Editing an antibody Fv against a NIL domain-containing protein

The target is a NIL domain-containing protein from Chloroflexota, whose residues take no prefix: MEQTIQRRVKLIYPPSLIDEPLLYRLIQRFGLMVNIRRAHVEATEAWLVVDLEGPSERVEEGLAWMQKQGVLVEMVEQ

The starting Fv has heavy (H:) and light (L:) chains, each numbered sequentially: VH: QVQLVQSGAEVKKPGASVKVSCKASGYTFGQNADHWVRQAPGQGLEWMGRIFLEIDFTKYAPRLQDRVTMTRDTSTSTVYMELSSLRSEDTAVYYCAREDFRLNKMYWGQGTTVTVSS VL: DVVMTQSPLSLPVTLGQPASISCKSSQSLDDDDLDDYLHWFQQRPGQSPRRLIYKVSHRDSGVPDRFSGSGSGTDFTLKISRVEAEDVGVYYCMQDDFSRATFGQGTRLEIK

Here is the predicted structure of the unmutated complex.
Amino acid sequence: MEQTIQRRVKLIYPPSLIDEPLLYRLIQRFGLMVNIRRAHVEATEAWLVVDLEGPSERVEEGLAWMQKQGVLVEMVEQ
Amino acid sequence: QVQLVQSGAEVKKPGASVKVSCKASGYTFGQNADHWVRQAPGQGLEWMGRIFLEIDFTKYAPRLQDRVTMTRDTSTSTVYMELSSLRSEDTAVYYCAREDFRLNKMYWGQGTTVTVSS
Amino acid sequence: DVVMTQSPLSLPVTLGQPASISCKSSQSLDDDDLDDYLHWFQQRPGQSPRRLIYKVSHRDSGVPDRFSGSGSGTDFTLKISRVEAEDVGVYYCMQDDFSRATFGQGTRLEIK
Repeated sequence: MEQTIQRRVKLIYPPSLIDEPLLYRLIQRFGLMVNIRRAHVEATEAWLVVDLEGPSERVEEGLAWMQKQGVLVEMVEQ
Repeated sequence: QVQLVQSGAEVKKPGASVKVSCKASGYTFGQNADHWVRQAPGQGLEWMGRIFLEIDFTKYAPRLQDRVTMTRDTSTSTVYMELSSLRSEDTAVYYCAREDFRLNKMYWGQGTTVTVSS
Repeated sequence: DVVMTQSPLSLPVTLGQPASISCKSSQSLDDDDLDDYLHWFQQRPGQSPRRLIYKVSHRDSGVPDRFSGSGSGTDFTLKISRVEAEDVGVYYCMQDDFSRATFGQGTRLEIK
């Protein structure tokens, strides 16, 4: 039985992905709840701090999926 | 300029364990995953597992998941693969590989021969 | 579990002629608009493997443009437009998603 976890991460977008709906795809593909805590989005620079909530393996798979897209994922301490 | 250097050849008896190291030198940007791949004599490549270094997320091939452990030591830029309860069919060359997701590059170690014989 | 099936398993080719290697997956590898999870590897005799093609069709740096990849869904192809002596070796496809990975059984390319 997978427990629901919450993980806070900073997602730093490469410029080529700023216009891509990555959060939408993350939610749809992995069934995660996403809560945006902080955001900085400009034409050539974007990062988000989000809380991801869901089964632990799905959260980890979603973060791995983001990394494979080229998004820099930093764990935020809690 | 990234180089992966693996530990030397090992000869083991059935039932023992082996721990192979893979040390990276040089600079990589962004975030990486390290793979382990083995190849038995005259056979194809078999993926053993992968560790995502930044998020510490590890997955193993289902056939090996009860016997394989992958760990890392970030202070020495070294990744380890340990395979326990060795059998003769584990005789193979073991490769480490590092995937850099920002550069879209993949680097390979030289391979480590592990021989399991009585 | 995703099973990757290559054909042919042995491919003798005349020097300078084209070669084509097929890879079929047991499950679709493309269910969004970003990229497929299919890659191609080469292993020359006595050497470590190297990646040739990532995400179906992107050549790794330093890979000659005579190598090309194509396909989608379950069917993928690696093509060599003009085989050279240095191309002798075994070619593997691999699916590699965010979770697990699987190699095909390999295709041995030889010069006739």

All structures and changes in binding described here are computed predictions, not measurements.

Variant 1. Problem: What follows from changing H:Arg102 to Tyr in CDR-H3 and L:Phe98 to Asp in CDR-L3? Solution: The pair is expected to enhance affinity, and both edits pass into the running best. H:Tyr102 rests against the target's Leu72, replacing arginine's hydrogen bond to the Gly70 backbone. L:Asp98 gives up the ring's contacts with Ala64 and Trp65 but takes over a salt bridge to Arg29 from L:Asp32. Hydrogen bonds also appear from H:Glu54 to Gln67 and from the L:Asp97 backbone to Lys68. These polar links may outweigh the lost packing.

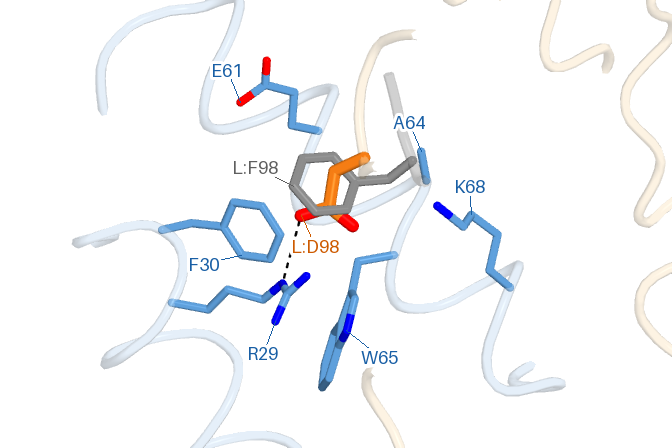
L:Phe98 to Asp near Arg29, Phe30 and Glu61, with the old side chain gray, the new one orange and target residues blue. In every panel, a dashed line is a polar contact in that particular model; the text goes by what most predictions agree on, which may be fewer bonds.

Variant 2. Problem: How does CDR-H2 respond to H:Glu54 to His with H:Ile55 to Trp? Solution: A far weaker binder than the running best is expected. H:Glu54 hydrogen-bonds to Gln67, and H:Ile55 sits against Leu63 and Ala64 on a target helix. Tryptophan may be too bulky there, but the variant cannot be placed reliably, so its contacts are unknown.

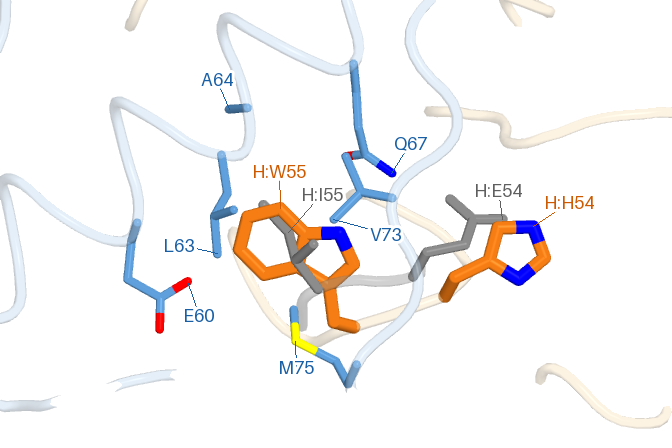
H:Ile55 to Trp and H:Glu54 to His beside Leu63, Ala64 and Gln67.

Variant 3. Problem: What if H:Gln31 to Asn in CDR-H1 accompanies H:Phe57 to Val in CDR-H2? Solution: This is expected to reduce affinity. The shorter amide still bonds to the Val73 backbone but loses its hydrogen bond to Gln67, as does H:Glu54. Valine reaches only Glu60, whereas phenylalanine also covers Glu61 and Ala64, and H:Lys59 switches its salt bridge from Glu57 to Glu60. A looser hold on Gln67 may contribute.

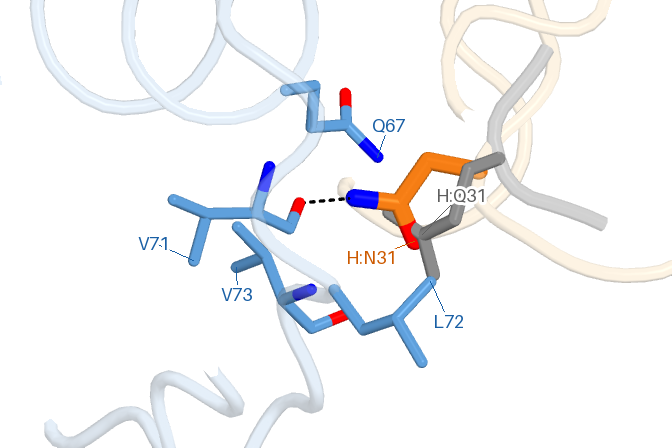
H:Gln31 to Asn with Gln67, Leu72 and Val73.

Variant 4. Problem: What comes of combining H:Phe57 to Val, H:Phe101 to Tyr in CDR-H3 and L:Asp33 to Tyr in CDR-L1? Solution: The variant is expected to be a weaker binder. L:Tyr33 meets Arg25, where aspartate has no steady partner, and H:Tyr101 keeps the ring against Gln67 and Lys68. However, H:Val57 leaves Glu61 and Ala64, and L:Ser99 also leaves Glu61. The new contact apparently does not make up for the other changes.

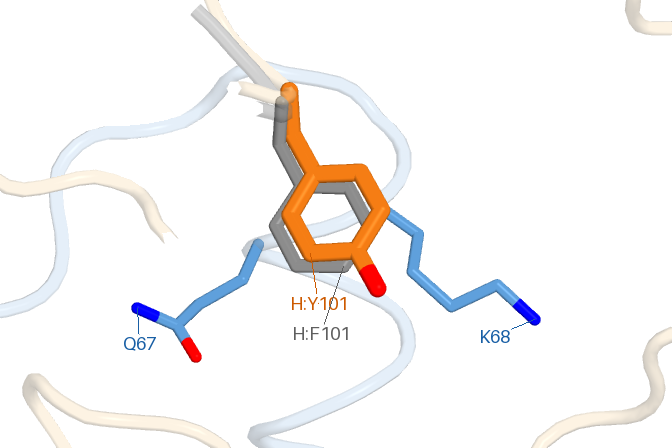
H:Phe101 to Tyr beside Gln67 and Lys68.

Variant 5. Problem: How do H:Phe57 to Val and H:Phe101 to Tyr fare as a pair? Solution: They are expected to reduce affinity relative to the running best. H:Val57 again touches only Glu60, while H:Tyr101 finds no new partner for its hydroxyl. Burying an unpaired polar group can be costly, although the effects of the two edits cannot be separated here.

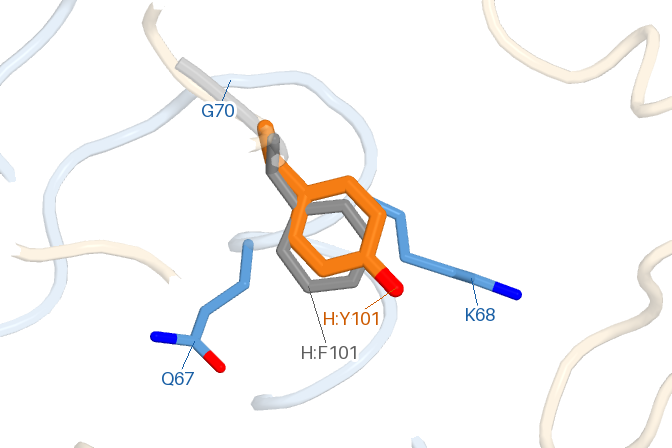
H:Phe101 to Tyr with Gln67, Lys68 and Gly70.

Variant 6. Problem: What is the effect of L:Asp32 to Thr in CDR-L1 with L:Asp96 to Pro in CDR-L3? Solution: Affinity is expected to fall sharply. Neither side chain at L:32 holds a steady contact, but proline trades the salt bridge to Lys68 for a glancing touch. The L:Asp97 backbone bond to Lys68, the L:Asp98 bridge to Arg29 and the H:Glu54 bond to Gln67 also vanish. Besides removing a charge, proline may distort the loop.

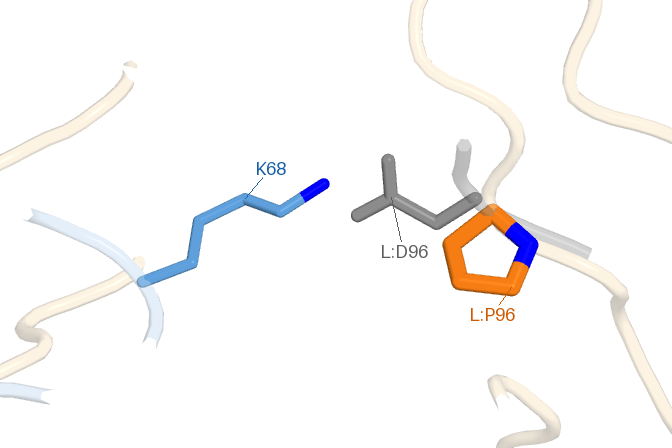
L:Asp96 to Pro next to Lys68.

Variant 7. Problem: Where do H:Phe57 to Val, L:Asp32 to Gly and, in CDR-L3, L:Ser99 to Asp lead? Solution: A weaker binder is expected. Valine again covers less of the helix, and L:Gly32, like the aspartate, has no lasting contact. L:Asp99 puts a negative charge near Glu61, which serine simply touches. Repulsion may unsettle CDR-L3, consistent with the loss of the L:Asp98 salt bridge to Arg29.

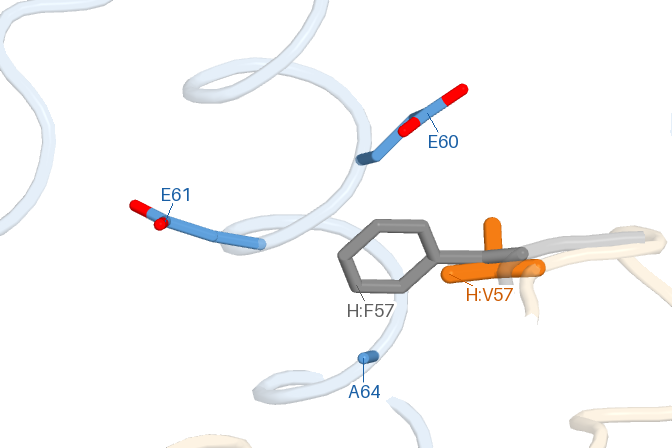
H:Phe57 to Val by Glu60, Glu61 and Ala64.

Variant 8. Problem: What happens with H:Gln31 to Val plus L:Lys55 to Asp in CDR-L2? Solution: These edits are expected to reduce affinity. Valine lies against Gln67 and Leu72, but its side chain cannot reproduce glutamine's hydrogen bonds to Gln67 and the Val73 backbone. L:Asp55 likewise loses lysine's bond to the Lys68 backbone. Either loss could account for the result.

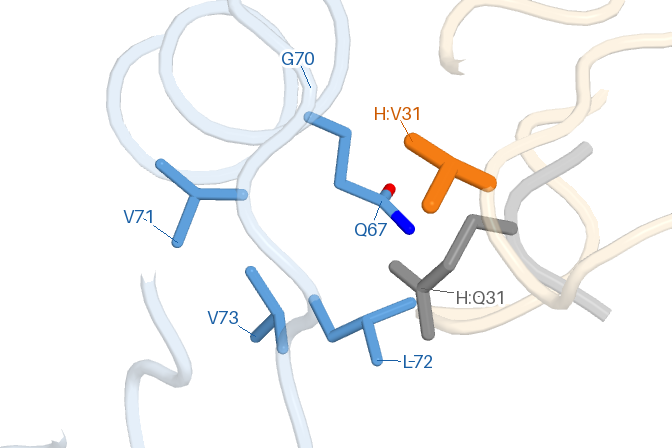
H:Gln31 to Val near Gln67, Leu72 and Val73.

Variant 9. Problem: How does the Fv take H:Phe101 to Ser, L:Asp96 to Trp and L:Ser99 to Arg? Solution: It is expected to be a much weaker binder. No dependable model of the complex emerges, so only the old contacts offer clues. The edits remove the ring lying along Gln67 and Lys68, the acid paired with Lys68 and the small residue beside Glu61. Stripping Lys68 of these partners is a plausible cause.

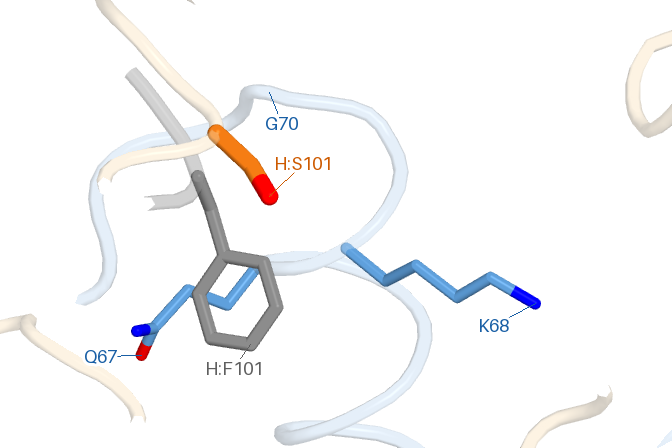
H:Phe101 to Ser with Gln67, Lys68 and Gly70.

Variant 10. Problem: What do H:Phe52 to Lys and H:Phe57 to Ser do in CDR-H2? Solution: They are expected to reduce affinity greatly. In the running best, H:Phe52 covers Ala64 and Lys68, and H:Phe57 covers Glu60, Glu61 and Ala64. The new arrangement is too uncertain to read, but losing both rings probably removes much nonpolar contact, and the added lysine may repel Lys68.

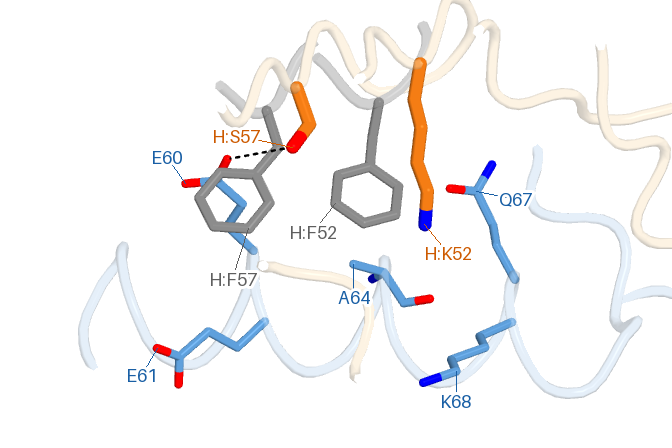
H:Phe52 to Lys and H:Phe57 to Ser along Glu60, Glu61, Ala64 and Lys68.

Variant 11. Problem: What results from H:Phe57 to Val, H:Tyr102 to Gln and, in CDR-L1, L:Tyr37 to Phe? Solution: This variant is expected to be a far stronger binder and becomes the running best, with all three edits carried forward. H:Gln102 keeps the Leu72 contact and adds a hydrogen bond to the Gly70 backbone. L:Phe37, lacking the hydroxyl, nestles against Trp65 as well as Lys68. H:Val57 retains only Glu60, which H:Lys59 now pairs with instead of Glu57. Since valine also appears in variants predicted to be weaker, the other two edits are likelier sources of the gain, though neither is isolated.

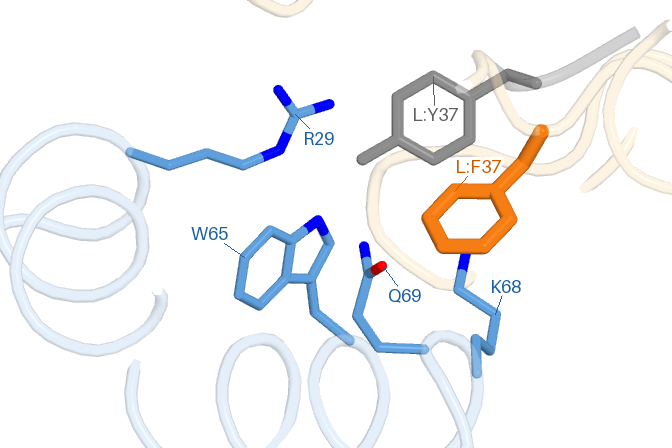
L:Tyr37 to Phe among Arg29, Trp65, Lys68 and Gln69.

Variant 12. Problem: How do H:Phe101 to Tyr and L:Asp33 to Tyr affect this running best? Solution: Reduced affinity is expected. H:Tyr101 preserves the contacts with Gln67 and Lys68, and L:Tyr33 adds one with Arg25, so the contacts alone do not explain the result. An unpaired hydroxyl, or less negative charge near Arg25, might be responsible.

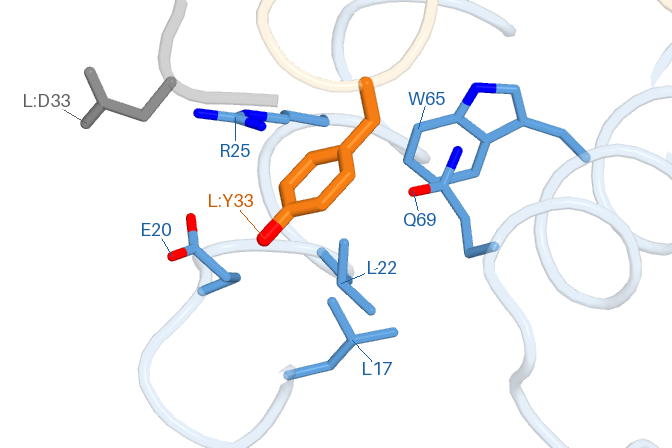
L:Asp33 to Tyr near Glu20 and Arg25, with the old binder laid onto the new pose.

Variant 13. Problem: What about H:Gln31 to Asn, H:Ile55 to Val and, in CDR-L1, L:Asp31 to Glu? Solution: Together they are expected to give a weaker binder. H:Asn31 keeps the hydrogen bonds to Gln67 and Val73 this time, and neither acid at L:31 engages the target steadily. H:Val55 still meets Leu63, Gln67, Val73 and Met75 but no longer reaches Ala64. That looser fit may matter, even though H:Lys59 regains its bridge to Glu57.

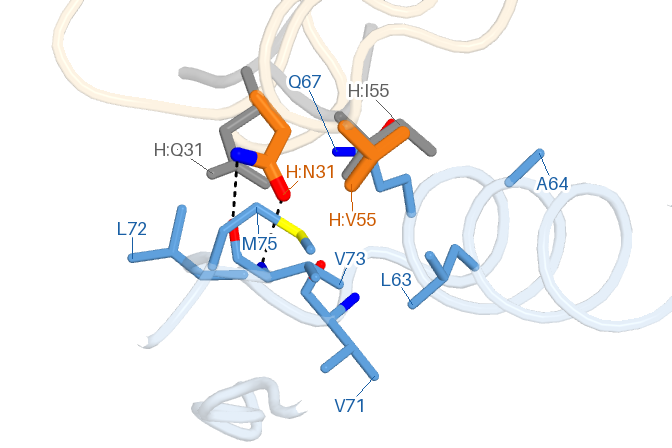
H:Ile55 to Val and H:Gln31 to Asn with Leu63, Ala64, Gln67, Val73 and Met75.

Variant 14. Problem: What happens when CDR-H3 carries H:Phe101 to Tyr and H:Gln102 to Tyr? Solution: The pair is expected to reduce affinity substantially. H:Tyr101 has the same partners as phenylalanine. H:Tyr102 touches Pro14 as well as Leu72 but forfeits the hydrogen bond to the Gly70 backbone, which suggests that this bond is worth more than extra ring contact.

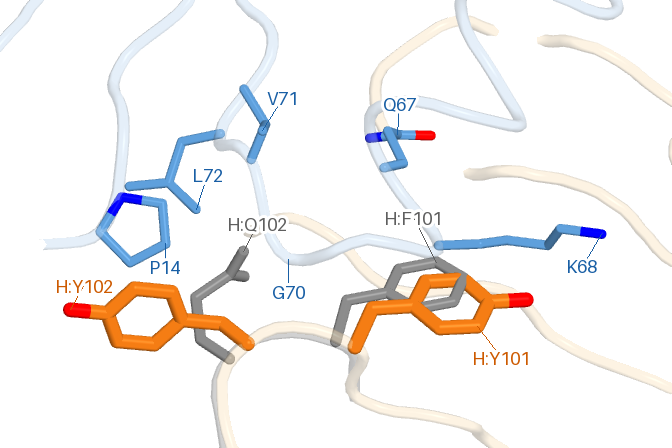
H:Phe101 to Tyr and H:Gln102 to Tyr near Pro14, Lys68, Gly70 and Leu72.

Variant 15. Problem: How does H:Glu54 to Leu combine with H:Phe101 to Tyr? Solution: A far weaker binder is expected. Leucine, like glutamate, only grazes the target near Met75, and H:Tyr101 stays against Gln67 and Lys68. The cost may be indirect: H:Gln31 loses its hydrogen bond to Gln67 and its packing with Val73, while H:Gln102 slips off Leu72.

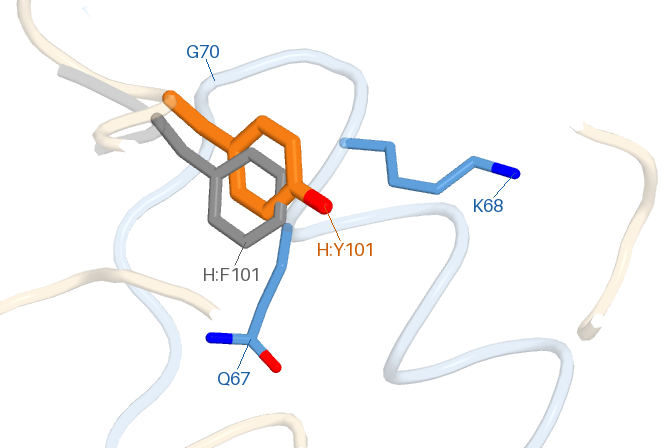
H:Phe101 to Tyr alongside Gln67, Lys68 and Gly70.

Variant 16. Problem: And if H:Glu54 to Leu comes with L:Asp33 to Tyr? Solution: Affinity is expected to drop steeply. H:Leu54 remains at the fringe, and H:Lys59 shifts from Glu60 to Glu57. L:Tyr33 gains contacts with Tyr24 and Arg25, and its backbone hydrogen-bonds to Arg25. These changes do not account for so large a fall, though replacing two acids with bulky, less polar groups may play a part.

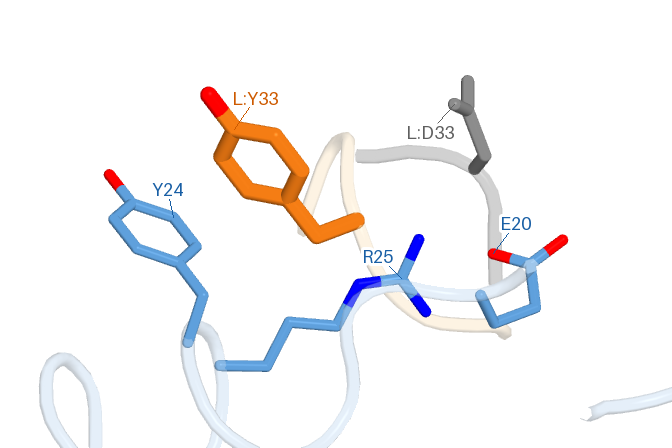
L:Asp33 to Tyr by Glu20, Tyr24 and Arg25.

Variant 17. Problem: What do H:Gln102 to Met and L:Asp31 to Glu bring? Solution: The result is expected to be a much weaker binder. Methionine resembles glutamine in size but has no amide; it loses both the Gly70 backbone bond and the Leu72 contact, merely brushing Gly70. L:Glu31 gains only a faint contact with Arg29, so the heavy-chain edit seems the likelier cause.

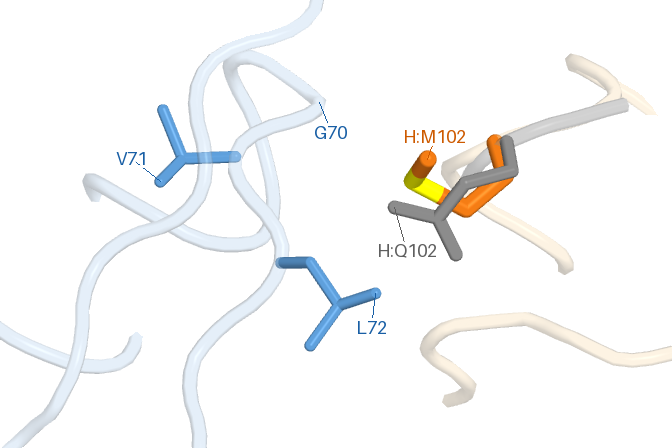
H:Gln102 to Met beside Gly70, Val71 and Leu72.

Variant 18. Problem: What is the outcome of H:Ile55 to Thr, H:Phe101 to Tyr and, also in CDR-H3, H:Asn104 to His? Solution: These edits are expected to reduce affinity greatly. Threonine hydrogen-bonds to Gln67 but abandons Leu63 and Ala64. H:Tyr101 keeps the existing contacts, and neither residue at H:104 has a steady one. The new polar bond may be a poor exchange for isoleucine's nonpolar fit, and the tyrosine may add to the cost.

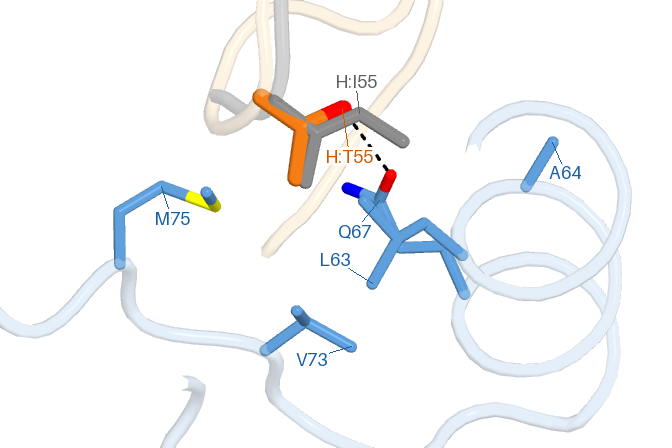
H:Ile55 to Thr among Leu63, Ala64, Gln67, Val73 and Met75.

The overall best is variant 11, which is expected to be a far stronger binder than the starting Fv and has a confidently predicted interface. It differs from the start by H:Phe57 to Val, H:Arg102 to Gln, L:Tyr37 to Phe and L:Phe98 to Asp.

Its sequence is: VH: QVQLVQSGAEVKKPGASVKVSCKASGYTFGQNADHWVRQAPGQGLEWMGRIFLEIDVTKYAPRLQDRVTMTRDTSTSTVYMELSSLRSEDTAVYYCAREDFQLNKMYWGQGTTVTVSS VL: DVVMTQSPLSLPVTLGQPASISCKSSQSLDDDDLDDFLHWFQQRPGQSPRRLIYKVSHRDSGVPDRFSGSGSGTDFTLKISRVEAEDVGVYYCMQDDDSRATFGQGTRLEIK

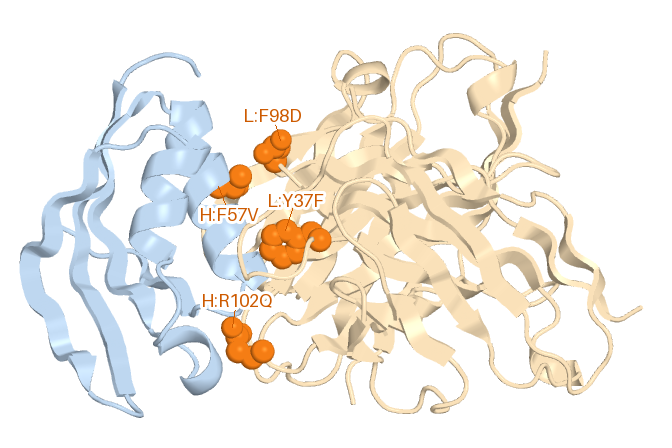
The whole final complex, with the target pale blue, the binder pale orange and the side chains that differ from the start as orange spheres.

What does this target want from a binder? Because no edit is tested alone, each preference is an inference. The predictions favor nonpolar cover for the helix from Leu63 to Lys68, supplied by phenylalanines at H:52, H:101 and L:37 and isoleucine at H:55. They favor glutamines at H:31 and H:102, whose amides reach the target backbone at Val73 and Gly70. Complementary charges surround this core: L:Asp96 pairs with Lys68, L:Asp98 with Arg29, L:Asp32 with Arg25 and H:Lys59 with Glu60. Valine at H:57 is compatible with the best design but has no demonstrated benefit of its own.

The predictions disfavor variants that remove the acid at L:96, add one at L:99 beside Glu61, give up the glutamines' hydrogen bonds, replace the ring at H:52, or make H:55 smaller, more polar or much bulkier. Every variant with tyrosine at H:101 or L:33, or without glutamate at H:54, is also expected to bind more weakly, even when it gains contacts.